This site posed a mixed chemical problem. Its strands and loops set aromatic and aliphatic side chains beside charged groups and exposed backbone, so a binder had to cover greasy surface without leaving polar atoms buried and unpaired. The target was diadenosine hexaphosphate hydrolase from Bacillota, and the binder was a 66-residue miniprotein.

Target sequence: MMNKKKPVIMYPAVAVIIFDDQKRILLQKRADVGLWTIPAGHVEPGETVEEAAVREVYQDTGLIVDPHRLIGVYSDPESQTFEYPDGRLVQFVTSYFEAEITGGSTSKKDPSLIELEYFAPNKLPHDLLPMHPRWLVDAFSDRREAFVR

Starting binder: GKEAERARLEAEYDDLTKQVAALKAKYAEPLAGIGSPKELMSFNMHLNAIYAKGDAVEEKLEALDQ

Here is the predicted structure of the unmutated complex.
């Protein structure tokens, strides 16, 4: 059921996939969310999408990353529109990066507030919150050009 | 009979309605403003799961009327 009483707003966001040397994916499970995700969040005024990606990874994991590959920009309304409890609708425009760890440490994170774990792509947890239906396929593509969806 | 099954399905639907209200209440303050994308996506995932159960109950209720 769509609530059409509230205006649709558009919001810039970022999401970041991080691989280890075995091509496993870093996921996080925040206690306040209760689901496994990749690092993601809003782009804030005054920062570029790359700066937002670095900040979001640091805030969630304590890791410092280089977002060296733009995998794609996801904006399709079918998968990127979300409802608020009060009926407002938002559509995200998400810049989706692959990033490499260059520093930092997860040791400063309280494990009772956030869990961090690497998962093989064929053994992803059942309680994963995907940011886009194509997020994993696009990340493993050999394509040089970013996906625009 | 059909009256007992309808009563069970209507009770299930009422419970799902209460689950929606409880979910909205849980997320009302953190999502009163813009909130975080992860909280919003989590709210939507849970909300859609409840809606899917409600759709199934509605389908069963419609089948009883035939």
């Amino acid at each position: 059921m769509m609530n059409k009483k509230k205006p649709v707003i558009m919001y810039p966001a970022v999401a970041v996939i991080i691989f280890d040397d075995q091509k496993r994916i870093l996921l996080q499970k925040r206690a306040d969310v209760g689901l496994w995700t990749i690092p993601a969040g809003h782009v804030e005024p005054g920062e570029t999408v790359e700066e937002a990606a670095v900040r979001e990874v640091y805030q969630d994991t304590g890791l410092i990353v280089d977002p060296h590959r733009l995998i794609g920009v996801y904006s399709d309304p079918e998968s990127q529109t979300f409802e608020y409890p009060d009926g407002r609708l938002v559509q995200f425009v998400t810049s989706y990066f692959e990033a490499e760890i260059t520093g930092g440490s997860t040791s400063k994170k309280d494990p009772s507030l956030i869990e961090l774990e690497y998962f093989a792509p064929n053994k992803l947890p059942h309680d994963l919150l995907p940011m886009h239906p194509r997020w994993l396929v696009d990340a493993f593509s050999d394509r040089r050009e970013a996906f625009v969806r | 009979g059909k009256e007992a099954e309808r009563a069970r399905l209507e009770a299930e639907y009422d419970d799902l309605t209460k689950q929606v209200a409880a979910l909205k209440a849980k997320y009302a303050e953190p999502l009163a403003g813009i909130g975080s994308p992860k909280e919003l996506m989590s709210f939507n995932m849970h909300l859609n799961a409840i809606y899917a159960k409600g759709d199934a109950v509605e389908e069963k209720l419609e089948a009883l009327d035939q």

All structures were computer models, and every effect on binding was predicted from those modelled interfaces rather than measured.

The starting binder met the target mainly through its second helix and the preceding loop, where the backbones of Leu31, Ala32 and Gly33 hydrogen-bonded to target Arg88. Each design was compared with the parent sequence, meaning the best one up to that point.

## Design 1: N44L

With N44L, in the second helix, predicted binding was greatly reduced. Asn44 had rested against target Phe82 and Glu83 and hydrogen-bonded to the Glu83 backbone. Leucine is similar in size but has no amide to make that bond. The variant could not be placed reliably on the target, so this explanation remained an inference.

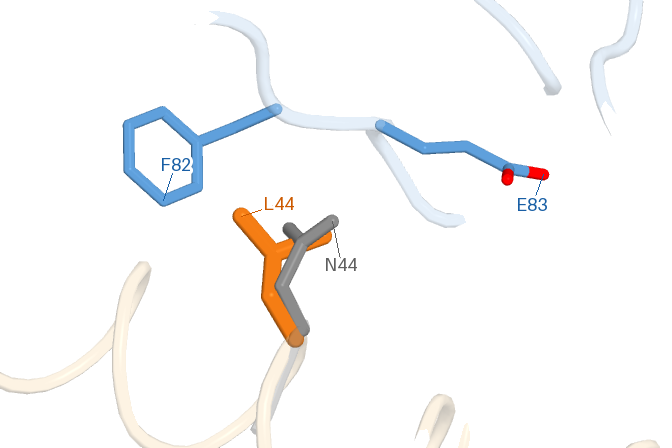
N44L overlaid on the parent pose near target Phe82 and Glu83, with the old side chain gray, the new one orange and target residues blue. Throughout, dashed lines are the polar contacts of just the one model drawn; the description keeps to bonds found in a majority of the models.

## Design 2: M41F

M41F, also in the second helix, made computed binding go down. Met41 had reached target Phe82, Leu129 and Met131, whereas phenylalanine met only Phe92, and binder Ser42 lost its hydrogen bond to target Val33. A flexible chain probably fitted this hydrophobic patch better than a rigid ring.

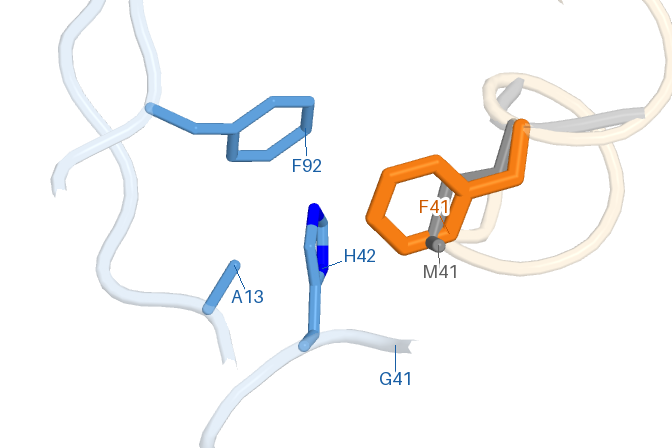
M41F near target Gly41, His42 and Phe92, with the old binder overlaid on the new pose.

## Design 3: K38T

Predicted affinity increased sharply with K38T, near the start of the second helix. Lys38 had contacted target Pro39 and Ala40 and formed a salt bridge with Asp60. Threonine instead lay against target Thr37 and Leu129, and binder Gly35 gained a backbone hydrogen bond to target His42. A compact residue may have let the helix seat better, outweighing the lost ion pair. This design became the parent sequence.

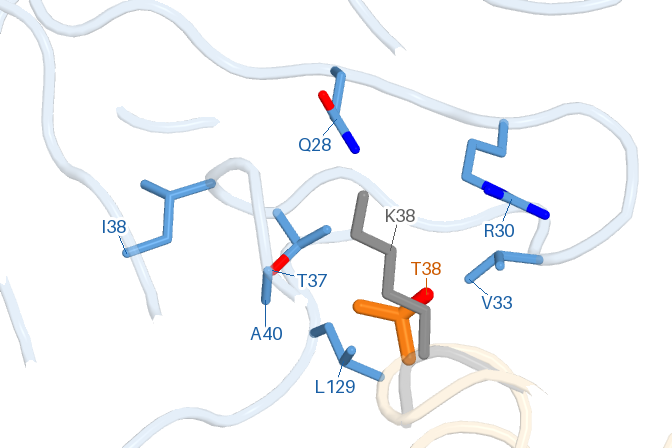
K38T among target residues including Val33, Thr37, Ala40 and Leu129.

## Design 4: E39I

At the next position, E39I was predicted to boost binding. Glu39 had placed its negative charge near target Asp32. Isoleucine made nonpolar contact with that residue instead, and binder Thr38 now reached target Val33. Relief of repulsion was the likely benefit, and the substitution joined K38T in the parent sequence.

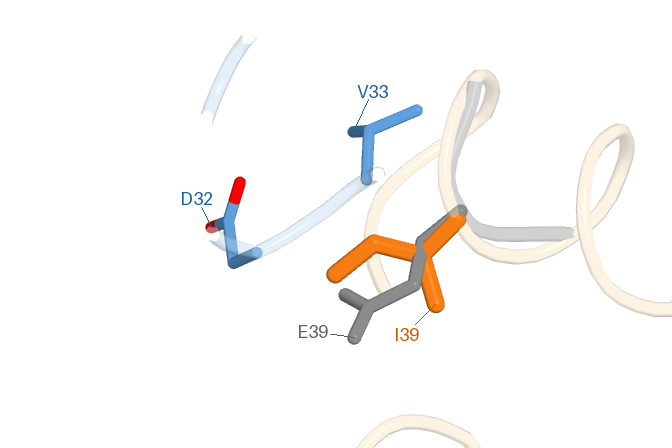
E39I beside target Asp32 and Val33.

## Design 5: L31E and L47F

Computed binding went down steeply when L31E in the loop was paired with L47F in the second helix. Leu31 had lain on target Tyr84 and Pro85, but glutamate kept no stable contact, and the loop lost backbone bonds to target Arg88 and Tyr84. Phe47, like leucine, only grazed target Glu83. The contacts pointed toward the loop, although neither substitution was tested alone.

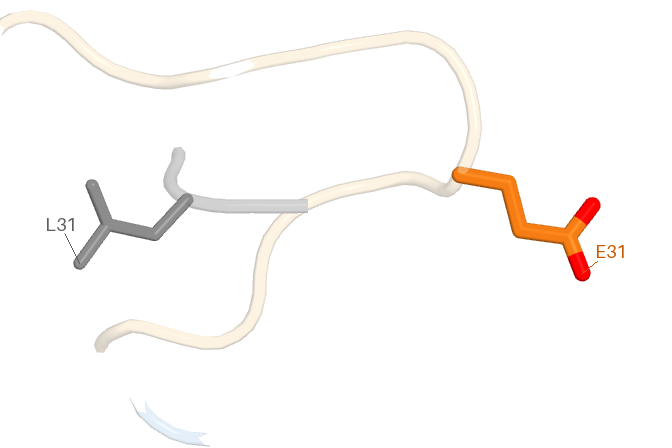
L31E with the old binder overlaid on the new pose and no target residue near enough to draw.

## Design 6: G35R

The loop substitution G35R was predicted to diminish binding severely. Arginine kept glycine's backbone bond to target His42, yet binder residues 31 to 33 all lost theirs to target Arg88. Glycine allows backbone angles that other residues resist, so replacing it may have reshaped the loop.

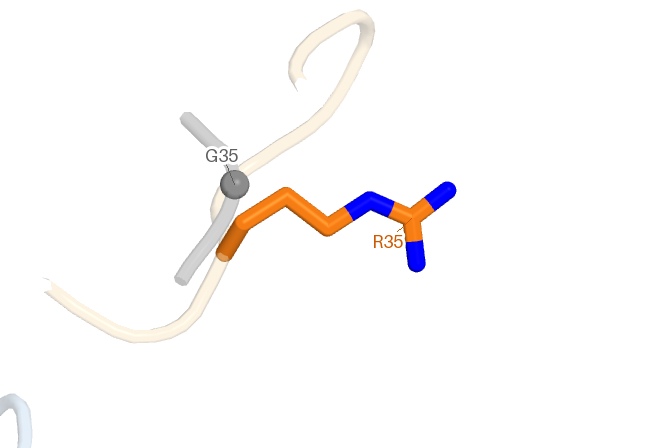
G35R, with no target residue within drawing distance.

## Design 7: N48D

N48D left predicted binding essentially unchanged. Neither asparagine nor aspartate made a lasting target contact from this second-helix position, which probably explained why the charge was tolerated. Binder Tyr51 picked up a contact with target Met1, but the parent sequence was retained.

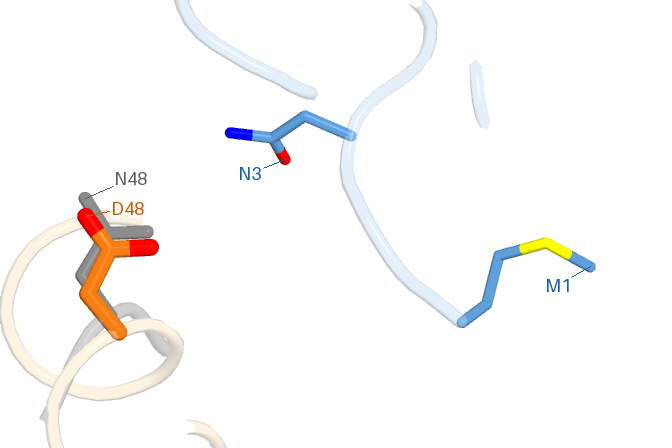
N48D near target Met1 and Asn3.

## Design 8: A28I and L47R

Predicted affinity held about level with A28I in the first helix and L47R in the second. Position 28 only brushed target Pro85 before and after. Arg47 turned leucine's marginal contact with target Glu83 into a salt bridge, while binder Phe43 lost contact with Glu83. The ion pair may only have repaid its cost in desolvation and packing. Neither substitution was kept.

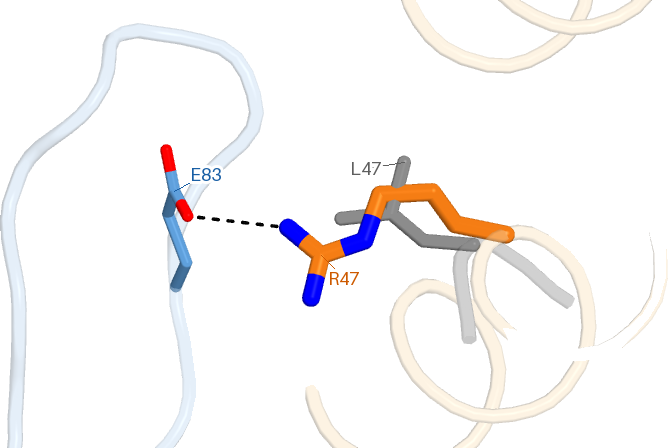
L47R beside target Glu83.

## Design 9: M45V

After M45V, computed binding stayed much the same. Valine touched target Leu35 and Pro130 just as methionine had, suggesting that a shorter hydrophobic side chain sufficed at this point on the second helix. The parent sequence kept methionine.

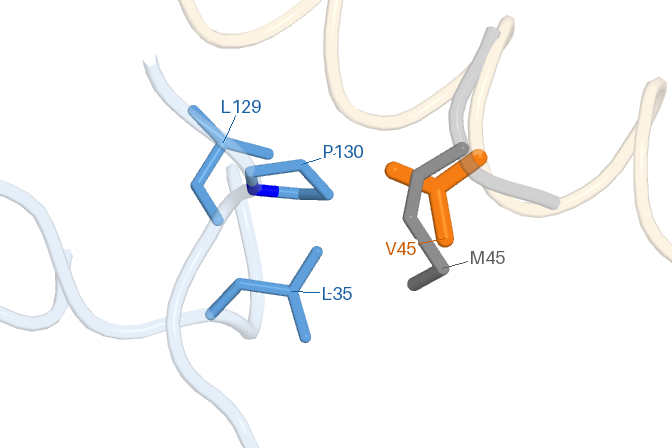
M45V with target Leu35, Leu129 and Pro130.

## Design 10: L31F and M41F

Combining L31F with M41F greatly reduced predicted binding. Phe31 still covered target Tyr84 and Pro85, and Phe41 added target Phe92 to methionine's contacts with Phe82 and Leu129. However, all three loop bonds to target Arg88 disappeared. The rings may have displaced the loop, though their shares of the loss could not be separated.

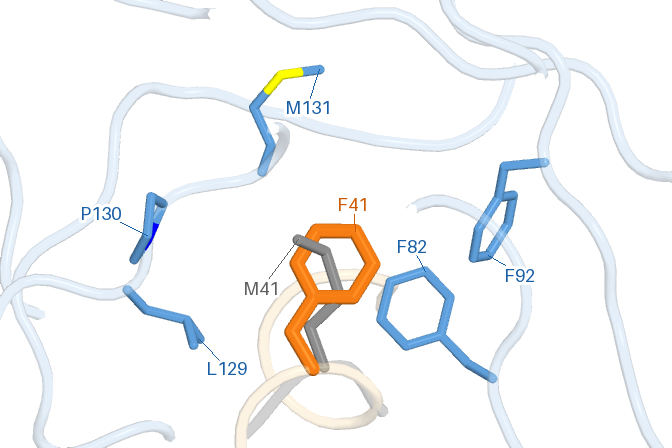
M41F among target Phe82, Phe92, Leu129, Pro130 and Met131.

## Design 11: F43W

Predicted affinity decreased with F43W in the second helix. Phe43 had lain across target Glu83, Tyr84 and Pro85. Tryptophan kept the latter two contacts and hydrogen-bonded to the Glu83 backbone, but binder Lys24 lost touch with target Pro85. The larger ring perhaps fitted too poorly for the new bond to compensate.

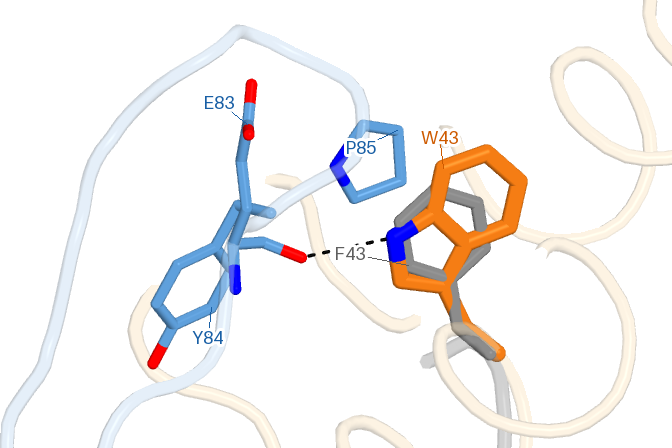
F43W against target Glu83, Tyr84 and Pro85.

## Design 12: L40F

L40F sent computed binding far down. From the second helix, Leu40 had nestled among target Phe82, Tyr84 and Phe92, and phenylalanine also reached Glu83 and Val90. Meanwhile, binder Leu31 left target Tyr84, and both it and Ala32 lost their bonds to target Arg88. Overfilling this aromatic pocket probably pushed the loop away.

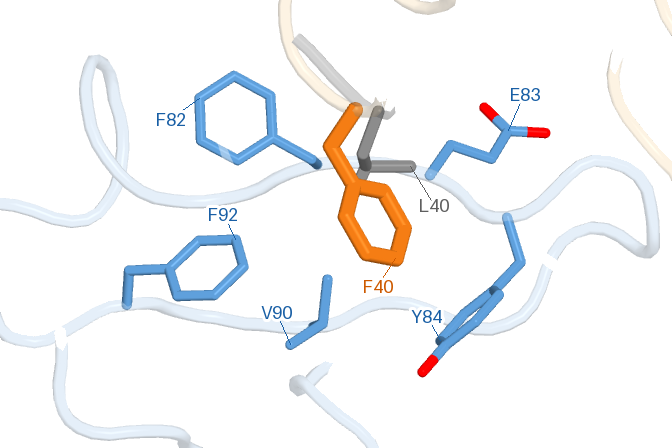
L40F surrounded by target Phe82, Glu83, Tyr84, Val90 and Phe92.

## Design 13: K24F and P37T

Together, K24F and P37T were predicted to diminish binding. On the first helix, Phe24 touched target Pro85 as lysine had. Thr37 kept proline's contacts with target Gly41 and Phe92 but exchanged packing against His42 for hydrogen bonds. Binder Met45 shifted from target Leu35 and Pro130 to Leu129. Proline may have helped set the start of the second helix, but its role was not isolated.

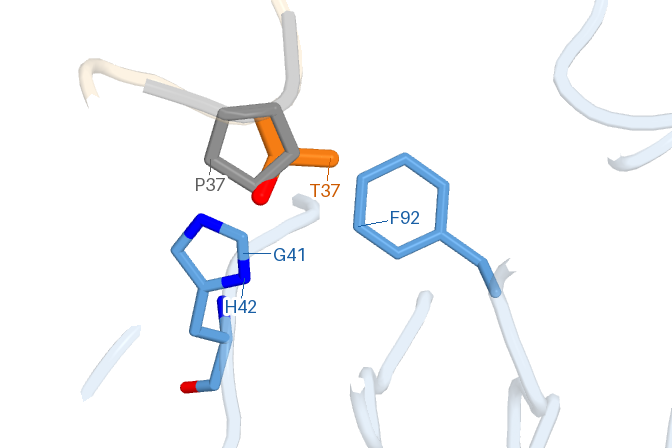
P37T beside target Gly41, His42 and Phe92.

## Design 14: F43P

With F43P, predicted affinity decreased drastically. The modelling gave no dependable binding arrangement, so new contacts could not be assessed. Proline removed the ring that had covered target Glu83, Tyr84 and Pro85 and, lacking a backbone NH, probably disturbed the helix as well.

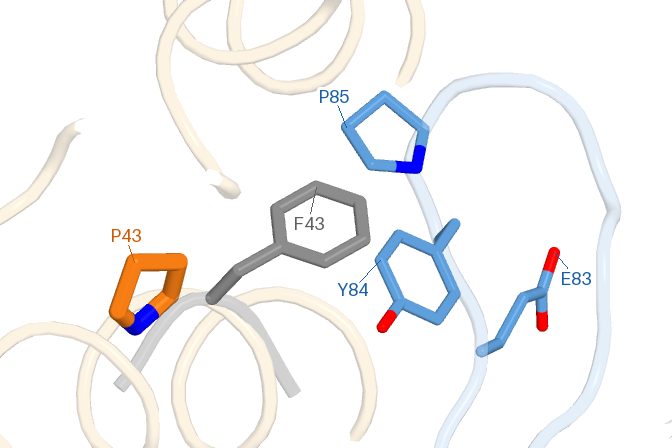
F43P overlaid on the parent pose beside target Glu83, Tyr84 and Pro85.

## Design 15: L31Y

Predicted binding was strongly reduced by L31Y. Tyrosine kept leucine's contact with target Pro85 but not Tyr84. The three loop bonds to target Arg88 vanished, and binder Ile34 left target Tyr11. This single substitution suggested that leucine's shape helped hold the whole loop in place.

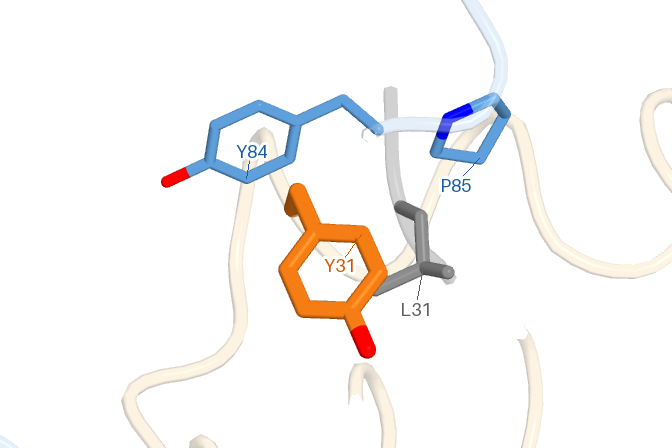
L31Y near target Tyr84 and Pro85.

## Design 16: L31I and M41Y

For L31I with M41Y, computed binding went down heavily. Ile31 preserved leucine's contacts with target Tyr84 and Pro85, yet residues 31 and 32 no longer bonded to target Arg88. Tyr41 added target Phe92 and Met131 to methionine's partners, while binder Thr38 lost target Val33 and Leu129. Branching nearer the backbone at 31, bulk at 41, or both could have been responsible.

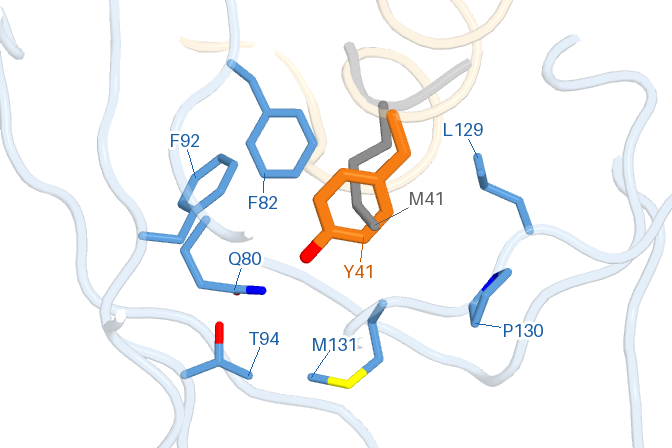
M41Y among target residues including Phe82, Phe92, Leu129 and Met131.

## Design 17: M41F and N44R

Pairing M41F with N44R was predicted to diminish binding greatly. Phe41 kept target Phe82 and Leu129 and added Met131. Arg44 still touched Phe82 but hydrogen-bonded to the backbone of target Ser79 and Thr81 instead of Glu83. Binder Thr38 and Met45 both lost contacts, suggesting that the two larger side chains had jointly shifted the helix.

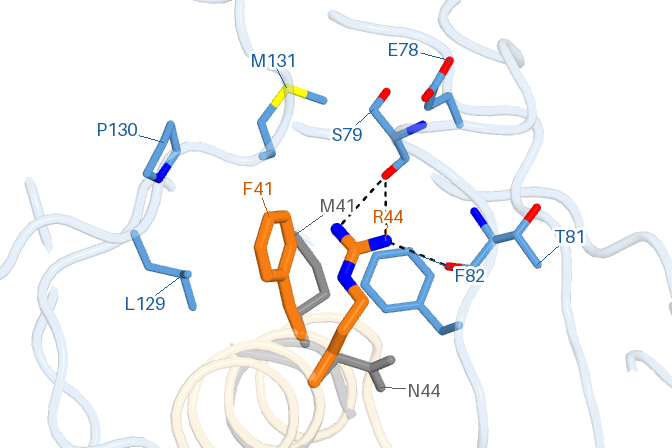
M41F and N44R with target residues including Ser79, Thr81, Phe82, Leu129 and Met131.

## Design 18: I34L and S42V

Predicted binding was improved by I34L in the loop together with S42V in the second helix. Leu34 kept isoleucine's contacts with target Tyr11 and His42 and its backbone bond to Tyr84. Val42 traded serine's bond to the target Val33 backbone for hydrophobic contact with Leu129. Binder Lys24, Leu47 and Tyr51 engaged target Glu83, while Gly35 lost its bond to target His42 and Thr38 left Leu129. The pair may have seated the binder better, but neither could be credited alone. Both were kept.

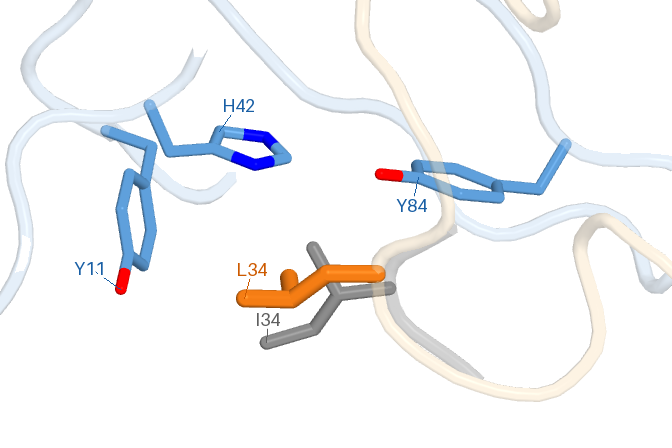
I34L with target Tyr11, His42 and Tyr84.

## The resulting binder

Design 18 was the best overall, carrying I34L, K38T, E39I and S42V. Its interface was modelled with confidence, and its predicted binding was far better than that of the starting binder.

Final sequence: GKEAERARLEAEYDDLTKQVAALKAKYAEPLAGLGSPTILMVFNMHLNAIYAKGDAVEEKLEALDQ

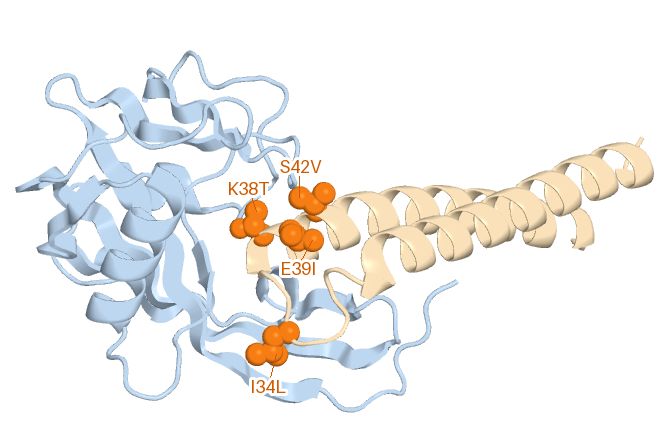
The final complex, with the target pale blue, the binder pale orange and side chains differing from the start shown as orange spheres.

## What the target wanted

The predictions favored a binder loop whose backbone bonded to target Arg88 and Tyr84, with leucine at 31, an aliphatic residue at 34 and glycine at 35. Every design that lost loop bonds to Arg88 had much lower computed binding.

Along the binder's second helix, they favored Leu40 among the target's aromatic rings, flexible Met41 against target Phe82 and Leu129, Phe43 over target Tyr84 and Pro85, and the short amide of Asn44 at the target Glu83 backbone. Compact threonine suited position 38, and uncharged isoleucine suited 39, beside target Asp32. Support for Pro37 and Val42 came only from paired substitutions. Position 45 accepted methionine or valine, and 48 tolerated a negative charge.

The predictions argued against larger aromatic side chains at binder positions 31, 40, 41 and 43, proline in the middle of the helix, and an acidic residue facing target Asp32. Extra contacts from a single side chain counted for little when neighboring residues lost theirs.